# Redesigning a nanobody against a YCII-related protein

The target was a YCII-related domain-containing protein from Chloroflexota.

Target sequence: MGSFSEVPLPDFIYLIHPLREGFFENPTEEENTAMEEHFQYLKTGMHTGQVVLAGPCLDDTFGLVVFQAQDETSAHAFMMEDPSIQKNVMMAELHPFRISLLGTR

Starting nanobody, numbered sequentially along the chain: EVQLQASGGGFVQPGGSLRLSCAASGYTRSIYAIGWFRQAPGKEREFVSAINLYGTPITYYADSVKGRFTISRDNSKNTVYLQMNSLRAEDTATYYCAPFLRGSRTPGEKGFDYWGQGTQVTVSS

The predicted pose of the binder on its target:
Amino acid sequence: MGSFSEVPLPDFIYLIHPLREGFFENPTEEENTAMEEHFQYLKTGMHTGQVVLAGPCLDDTFGLVVFQAQDETSAHAFMMEDPSIQKNVMMAELHPFRISLLGTR
Amino acid sequence: EVQLQASGGGFVQPGGSLRLSCAASGYTRSIYAIGWFRQAPGKEREFVSAINLYGTPITYYADSVKGRFTISRDNSKNTVYLQMNSLRAEDTATYYCAPFLRGSRTPGEKGFDYWGQGTQVTVSS
Repeated sequence: MGSFSEVPLPDFIYLIHPLREGFFENPTEEENTAMEEHFQYLKTGMHTGQVVLAGPCLDDTFGLVVFQAQDETSAHAFMMEDPSIQKNVMMAELHPFRISLLGTR
Repeated sequence: EVQLQASGGGFVQPGGSLRLSCAASGYTRSIYAIGWFRQAPGKEREFVSAINLYGTPITYYADSVKGRFTISRDNSKNTVYLQMNSLRAEDTATYYCAPFLRGSRTPGEKGFDYWGQGTQVTVSS
């Protein structure tokens, strides 16, 4: 049974980009492992309801994570705990966001 | 169009220090971060360090330079600095600064190449 008094958490988005020039053409074993851990990190976030949507651009320009957090400080902490960022594979940019429209698939 | 100018290289003995500067001009709003890369003769260019330009600073370091190099920014001067301490012979390279652009796959991608001439760092006893 849901609660009518529960306030929705704010939305945020972070985009990820490779730090190394040859990432797509010649990924290292360490990079591949970090990206596998990144995927599991986001799966866990999906199961807890914190991650709303995530995936890579198929033209390789960035990866995208749409998620919820209490405030910008906790959003930053969630982003910085991503293994792809902790292991220096990806850099990220964090933005406050608003899910104005969300369709069903 | 974004233009980045790297400077501050030189000749230094092992254990010494240098500070590199990367001055930005042009359409800087298209850049979300600036990174340092280096290339030694006969080797591929490798990532050294990066810093985001907006919001709370986030810094990134290659494992080979962590604890020895510090990246920083001065947004009032549109400049990013790389403080290199405890330099080793292995740090000898041409150092480049390059933008991380929205819409690019990686830094230095074709059509967004801002590598320029770089600045030489030579560490030798």

Every structure here was computed, as was every verdict on whether a change helped, hurt or preserved binding; nothing was measured.

## 1. Positions 104 and 105

We began in the binder's CDR3, with valine in place of Ser104 and tyrosine in place of Arg105. Under these changes, predicted affinity went down, and the starting design remained our reference.

Ser104 had only grazed the target's Thr61, but Arg105 had rested against target Phe24 and Asp60 and formed salt bridges with Glu25 and Asp60. The mutant could not be placed reliably, so I can only infer that this acidic patch missed the positive charge.

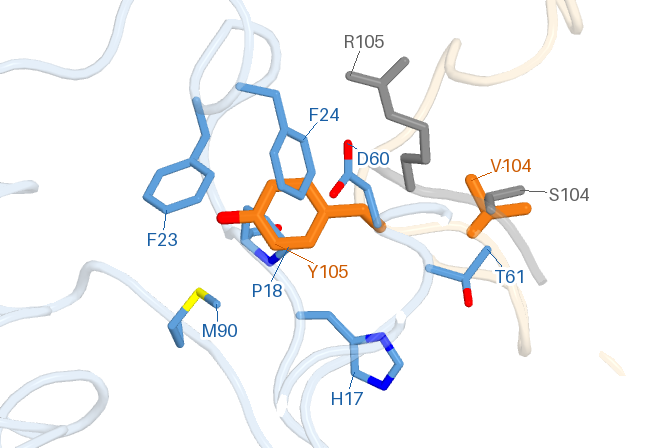
Tyr105 and Val104 laid onto the earlier pose near target Phe24, Asp60 and Thr61, with old side chains gray, new ones orange and target residues blue. Throughout, dashed lines are the polar contacts of just the one model drawn; a bond that most other predictions lack is treated as absent in the text.

## 2. Positions 104 and 106

Next came glutamine in place of Ser104 and tyrosine in place of Thr106. One would have expected this mutant to bind about as tightly as the reference, which we kept.

Thr106 had nestled against the target's Pro18, Glu21 and Phe24. The mutant's pose was uncertain, so its contacts could not explain the tie.

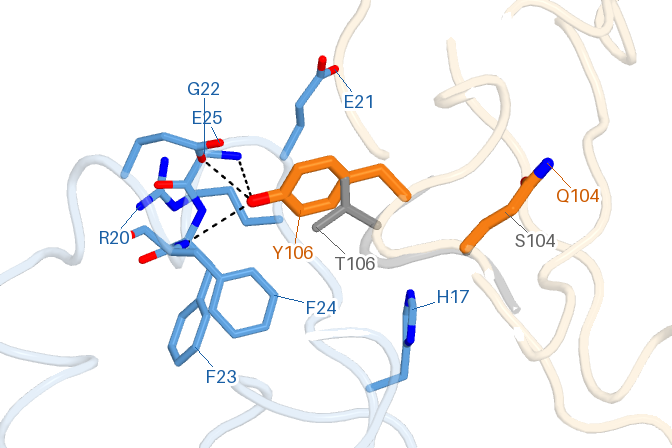
Tyr106 and Gln104, with target Arg20, Glu21, Phe24 and Glu25.

## 3. Positions 56 and 58

Over in CDR2, we had phenylalanine in place of Thr56 and alanine in place of Ile58. My guess from the modelling was that binding strengthened, and this mutant became the reference.

Thr56 had hardly reached the target's His76, whereas the new ring lay against Glu72, His76 and Leu94. Ala58 gave up the isoleucine's contact with target Met80, and binder Asp63 gained a hydrogen bond to target Asn88. The ring's broader coverage plausibly outweighed the loss, though the changes were not separated.

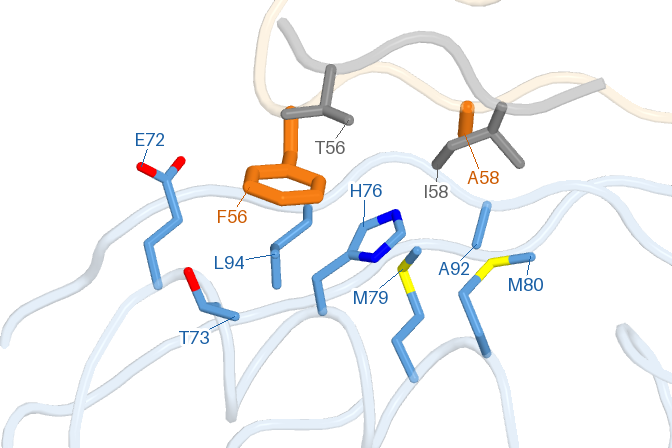
Phe56 and Ala58, with target Glu72, His76, Met80 and Leu94.

## 4. Positions 55, 102, 103 and 107

This mutant carried alanine in place of Gly55, tryptophan in place of Arg102, histidine in place of Gly103 and tyrosine in place of Pro107. The prediction was that, if tested, it would come out far behind the reference.

No dependable pose emerged. Arg102 had formed a salt bridge with the target's Glu93, and Pro107 had leaned on target Leu19, while both glycines sat at the fringe. Lost charge, added bulk or altered loop shape could each have been responsible.

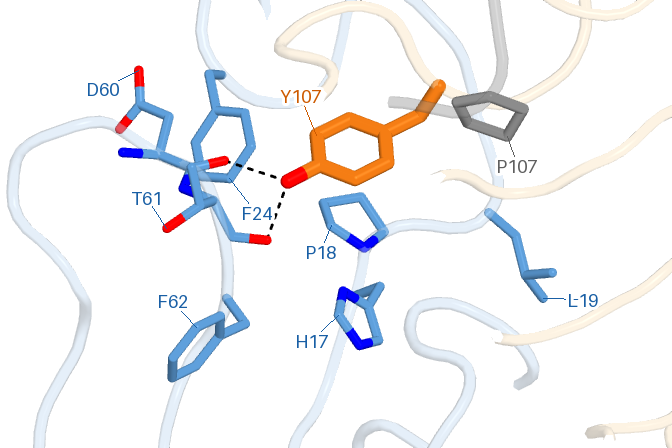
Tyr107 in place of proline, with target Pro18, Leu19 and Phe24.

## 5. Positions 56 and 105

Here we had tyrosine in place of Phe56 and tryptophan in place of Arg105. Introducing them sharply lowered predicted affinity.

The binding arrangement was again unresolved. Tyrosine added a hydroxyl to the ring that had met target Glu72, His76 and Leu94. I suspected the tryptophan more, since it could not reproduce the salt bridges to target Glu25 and Asp60.

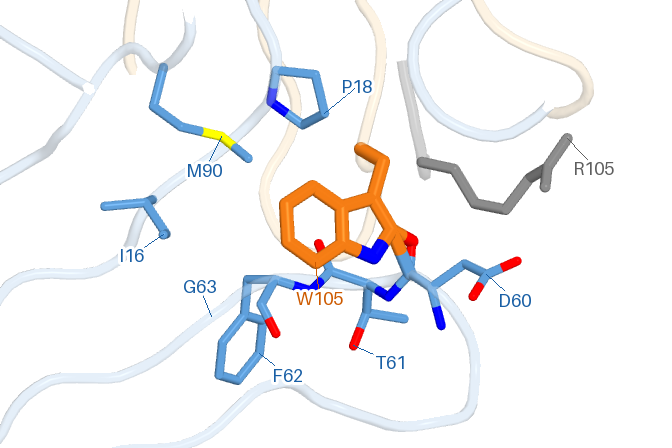
Trp105 in place of arginine, with target Pro18, Asp60, Thr61 and Phe62.

## 6. Positions 33 and 103

Then came glycine in place of Ala33, in CDR1, and leucine in place of Gly103. Per the model, these probably lowered affinity.

Without its methyl group, position 33 scarcely met the target's Met91, and Leu103 found no lasting partner. Binder Tyr60 gained contact with target Leu19, but Arg45 lost its salt bridge to target Glu21. Hydrogen bonds from binder Asn52 to the target's Ala92 backbone and from Asp63 to target Asn88 also vanished, suggesting a disturbance well beyond the changed residues.

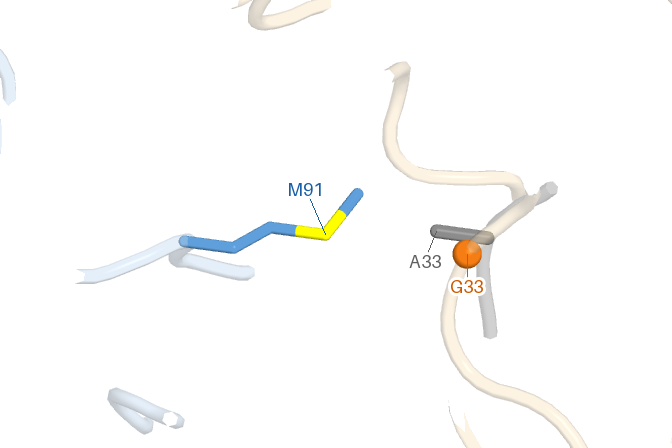
Gly33 in place of alanine, beside target Met91.

## 7. Positions 32, 102, 103 and 105

We next saw phenylalanine in place of Tyr32, lysine in place of Arg102, proline in place of Gly103 and tyrosine in place of Arg105. Under this combination, computed affinity fell steeply.

Tyr32 had hydrogen-bonded to the target's His17 and touched Met91 and Glu93. Lysine kept the charge at 102, but proline restricted the backbone and position 105 again became neutral. With no trustworthy pose, I could not divide the blame.

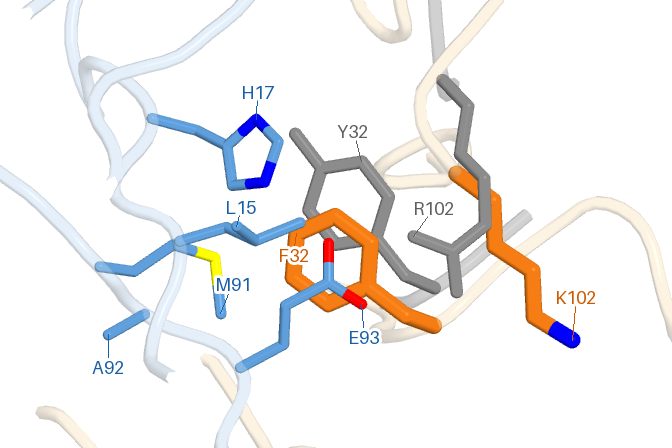
Phe32 and Lys102, with target His17, Met91 and Glu93.

## 8. Positions 106 and 108

Now we had tyrosine in place of Thr106 and asparagine in place of Gly108. The expectation was binding about as tight as that of the reference, which stayed.

Tyr106 kept threonine's partners, reached target Arg20 and Gly22, and hydrogen-bonded to Glu25 and the backbone of Gly22, Phe23 and Phe24. Asn108 held on to nothing. Binder Ala50 gained contact with target Met91, but Arg45 lost its bridge to target Glu21 and Pro107 left target Leu19. Gains and losses apparently cancelled.

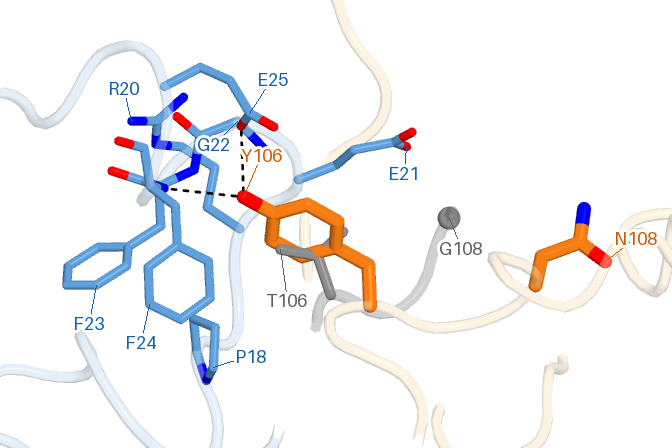
Tyr106 and Asn108, with target Pro18 and Arg20 through Glu25.

## 9. Positions 56, 57, 106 and 107

This mutant had threonine in place of Phe56, glycine in place of Pro57, valine in place of Thr106 and glycine in place of Pro107. My reading of the prediction was that binding weakened greatly.

No convincing complex was found. The changes removed the ring beside target His76, the hydroxyl near target Glu21 and the proline against target Leu19. Swapping prolines for glycines may also have loosened both loops.

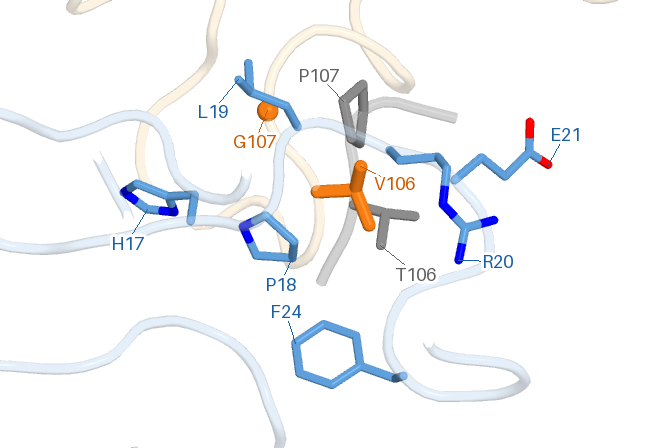
Val106 and Gly107, with target Pro18, Leu19, Glu21 and Phe24.

## 10. Positions 32 and 105

Next were tryptophan in place of Tyr32 and glycine in place of Arg105. In a test, the model suggested, this mutant would trail the reference badly.

Its pose stayed uncertain. Tryptophan might have crowded target His17, Met91 and Glu93, while glycine offered nothing to target Phe24, Glu25 or Asp60. Large and small replacements for Arg105 had now both fared poorly, although always alongside other changes.

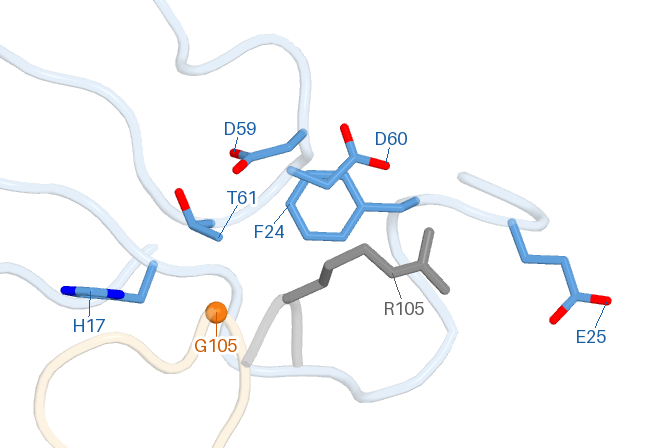
Gly105 in place of arginine, with target Phe24, Glu25 and Asp60.

## 11. Positions 57 and 107

Consider arginine in place of Pro57 and leucine in place of Pro107. Introducing these reduced the binder's predicted affinity.

Pro57 had skimmed the target's His76, and arginine made no stable contact. Leu107 only brushed target Pro18 and Leu19, where proline had fitted against Leu19. Although binder Ala50 gained target Met91, Arg105 came away from target Phe24. I inferred that Pro107 helped hold CDR3 in shape.

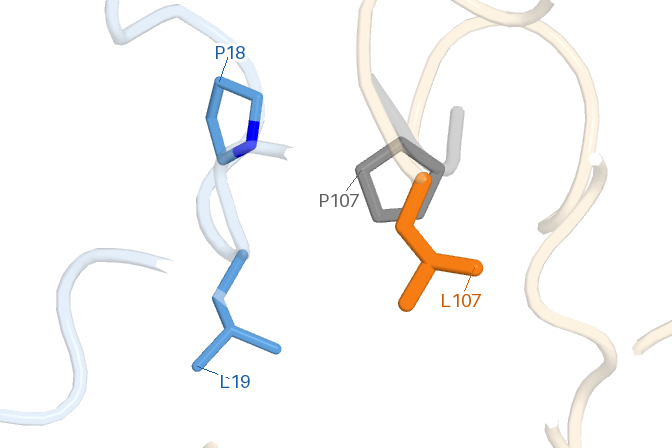
Leu107 in place of proline, with target Pro18 and Leu19.

## 12. Positions 32 and 112

Here came phenylalanine in place of Tyr32 and proline in place of Phe112. According to the model, affinity probably rose, and we carried both forward in a new reference.

Phe32 still lay against the target's His17, Met91 and Glu93, so the lost hydrogen bond to His17 seemed dispensable. Neither residue at 112 made lasting contact with the target. Binder Thr106 gained target Arg20, while Ala33 lost target Met91. These contacts did not explain the gain; perhaps proline steadied CDR3.

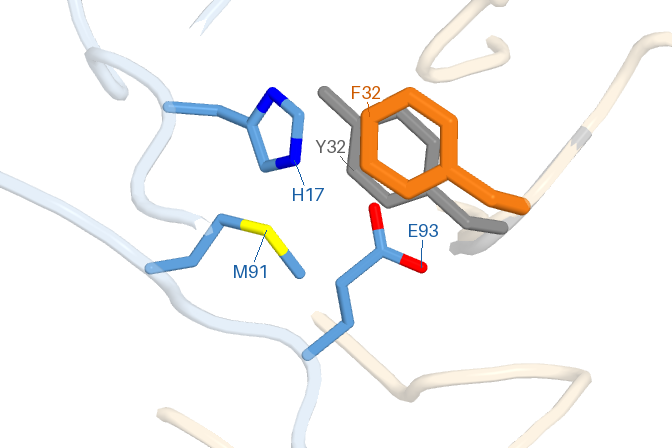
Phe32 in place of tyrosine, with target His17, Met91 and Glu93.

## 13. Position 54

This was a single CDR2 change, aspartate in place of Tyr54. With it, predicted affinity went up, and the mutant took over as reference.

The credit belonged to this change, but the contacts offered no reason. Both side chains merely grazed the target's His95, and binder Asn52 lost its contact with target Glu93.

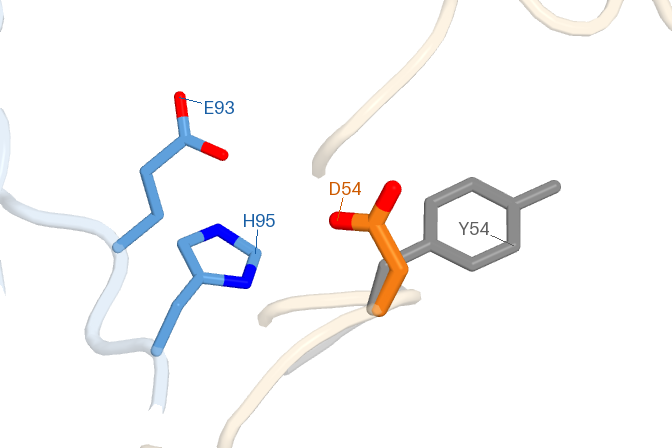
Asp54 in place of tyrosine, with target Glu93 and His95.

## 14. Positions 32, 57, 100 and 110

We then had valine in place of Phe32, glycine in place of Pro57, tyrosine in place of Phe100 and arginine in place of Lys110. One would have expected tighter binding than the reference, so all were carried forward.

Tyr100, in CDR3, kept the ring against target Leu19 and Met91 and added a hydrogen bond to the Leu19 backbone. Val32 retained target Met91 and Glu93 but released His17. Positions 57 and 110 remained without steady contacts.

Elsewhere, binder Arg45 regained its bridge to target Glu21, Ala58 met target Met80, and Tyr60 traded Met80 for Leu19. Phe56 lost both its side-chain contact and its backbone hydrogen bond with target Leu94. Tyr100's hydroxyl was an attractive explanation, but it was never isolated.

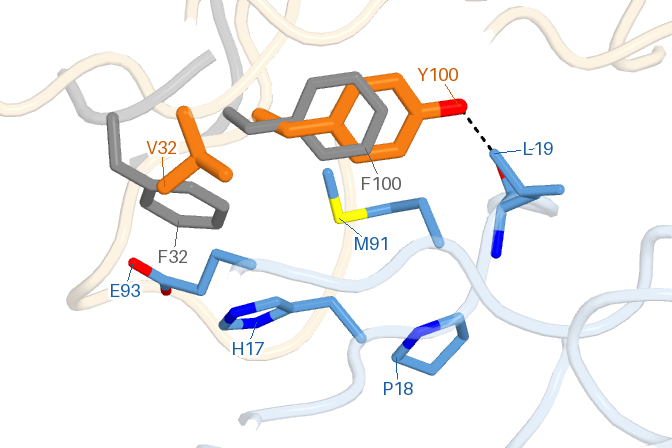
Val32 and Tyr100, with target His17, Leu19, Met91 and Glu93.

## 15. Positions 50 and 106

This mutant had tryptophan in place of Ala50, in CDR2, and asparagine in place of Thr106. My guess, following the computation, was much weaker binding.

Alanine had just brushed the target's Leu19; tryptophan pressed against Met90, Met91 and Ala92, and the pose shifted. Asn106 lost target Phe24 and only skimmed Pro18 and Glu21. New contacts appeared, including binder Phe37 with target Leu19, but Val32 left target Met91, Phe56 left target His76, and Arg45's salt bridge broke. The bulky ring may have levered the binder out of position.

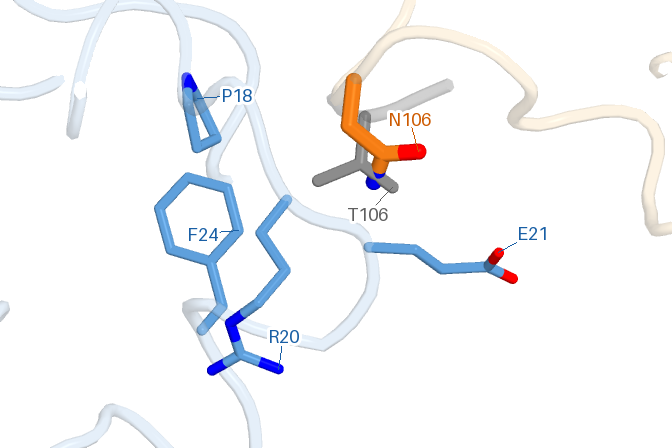
Asn106 in place of threonine, with target Pro18, Glu21 and Phe24.

## 16. Positions 102 and 108

Next came isoleucine in place of Arg102 and lysine in place of Gly108. Had it been tested, this mutant was predicted to land far behind the reference.

Isoleucine could not bridge to the target's Glu93 and hardly reached it. Lys108 approached target Glu21 and Glu25 without forming a salt bridge, while binder Arg105 lost its bridge to Glu25 and Thr106 left Glu21. A positive charge near acidic residues was apparently no substitute for well-positioned pairs.

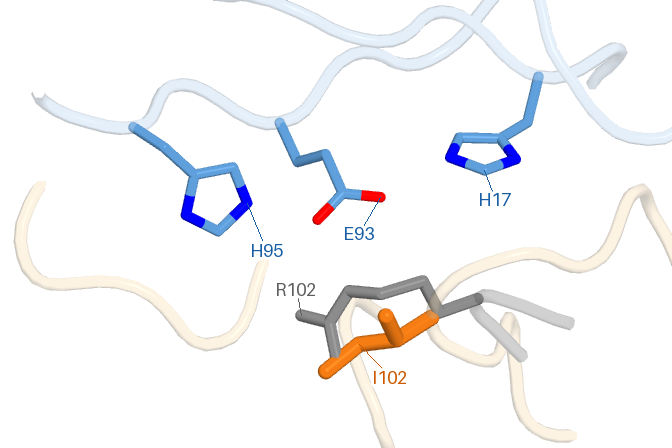
Ile102 in place of arginine, with target His17, Glu93 and His95.

## 17. Positions 56 and 108

We also had methionine in place of Phe56 and aspartate in place of Gly108. Introducing them cut predicted affinity severely.

Methionine kept the target's His76 but lost Glu72, presumably covering that helix less well than a flat ring. Asp108 hydrogen-bonded to the target's Gly22 backbone and lay against Glu21, which binder Thr106 no longer touched. Placing a negative charge against a glutamate may have added to the cost.

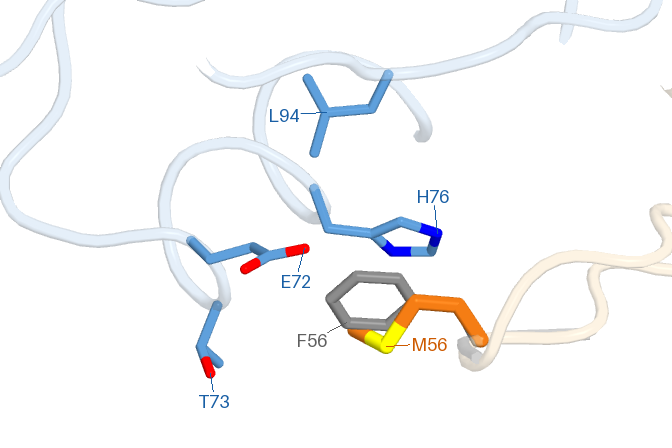
Met56 in place of phenylalanine, with target Glu72, His76 and Leu94.

## What this target wanted

The best design was mutant 14, with a confidently modelled interface and predicted binding far better than at the start.

Its sequence: EVQLQASGGGFVQPGGSLRLSCAASGYTRSIVAIGWFRQAPGKEREFVSAINLDGFGATYYADSVKGRFTISRDNSKNTVYLQMNSLRAEDTATYYCAPYLRGSRTPGERGPDYWGQGTQVTVSS

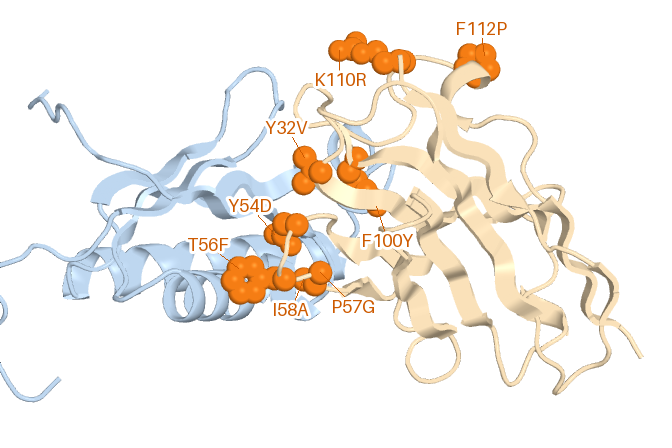
The final complex, with the target pale blue, the binder pale orange and side chains that differ from the start as orange spheres.

So what did the predictions favor? Around the target's Leu19 and Met91, they favored hydrophobic and aromatic side chains: binder Val32, Phe47, Tyr60 and Tyr100. Hydrogen bonds accompanied this packing, from Tyr100 to the target's Leu19 backbone, from Asn52 and Tyr60 to its Ala92 backbone, and from the Tyr61 backbone to its Asn88.

Against the acidic residues, they favored arginine: binder Arg45 for target Glu21, Arg102 for Glu93, and Arg105 for Glu25 and Asp60. They also favored Phe56 against target Glu72 and His76, and Thr106 against target Pro18, Glu21 and Phe24, although tyrosine was tolerated at 106. Asp54 helped for reasons the contacts left open.

The predictions argued against replacing Arg102, Gly103, Arg105 or Pro107, against bulk at 50, and against either charge at 108. Those warnings came from combined changes, so take each as an inference. Above all, the predictions favored keeping the existing fit, since new contacts brought no gain when they came at the expense of its salt bridges and CDR3 packing.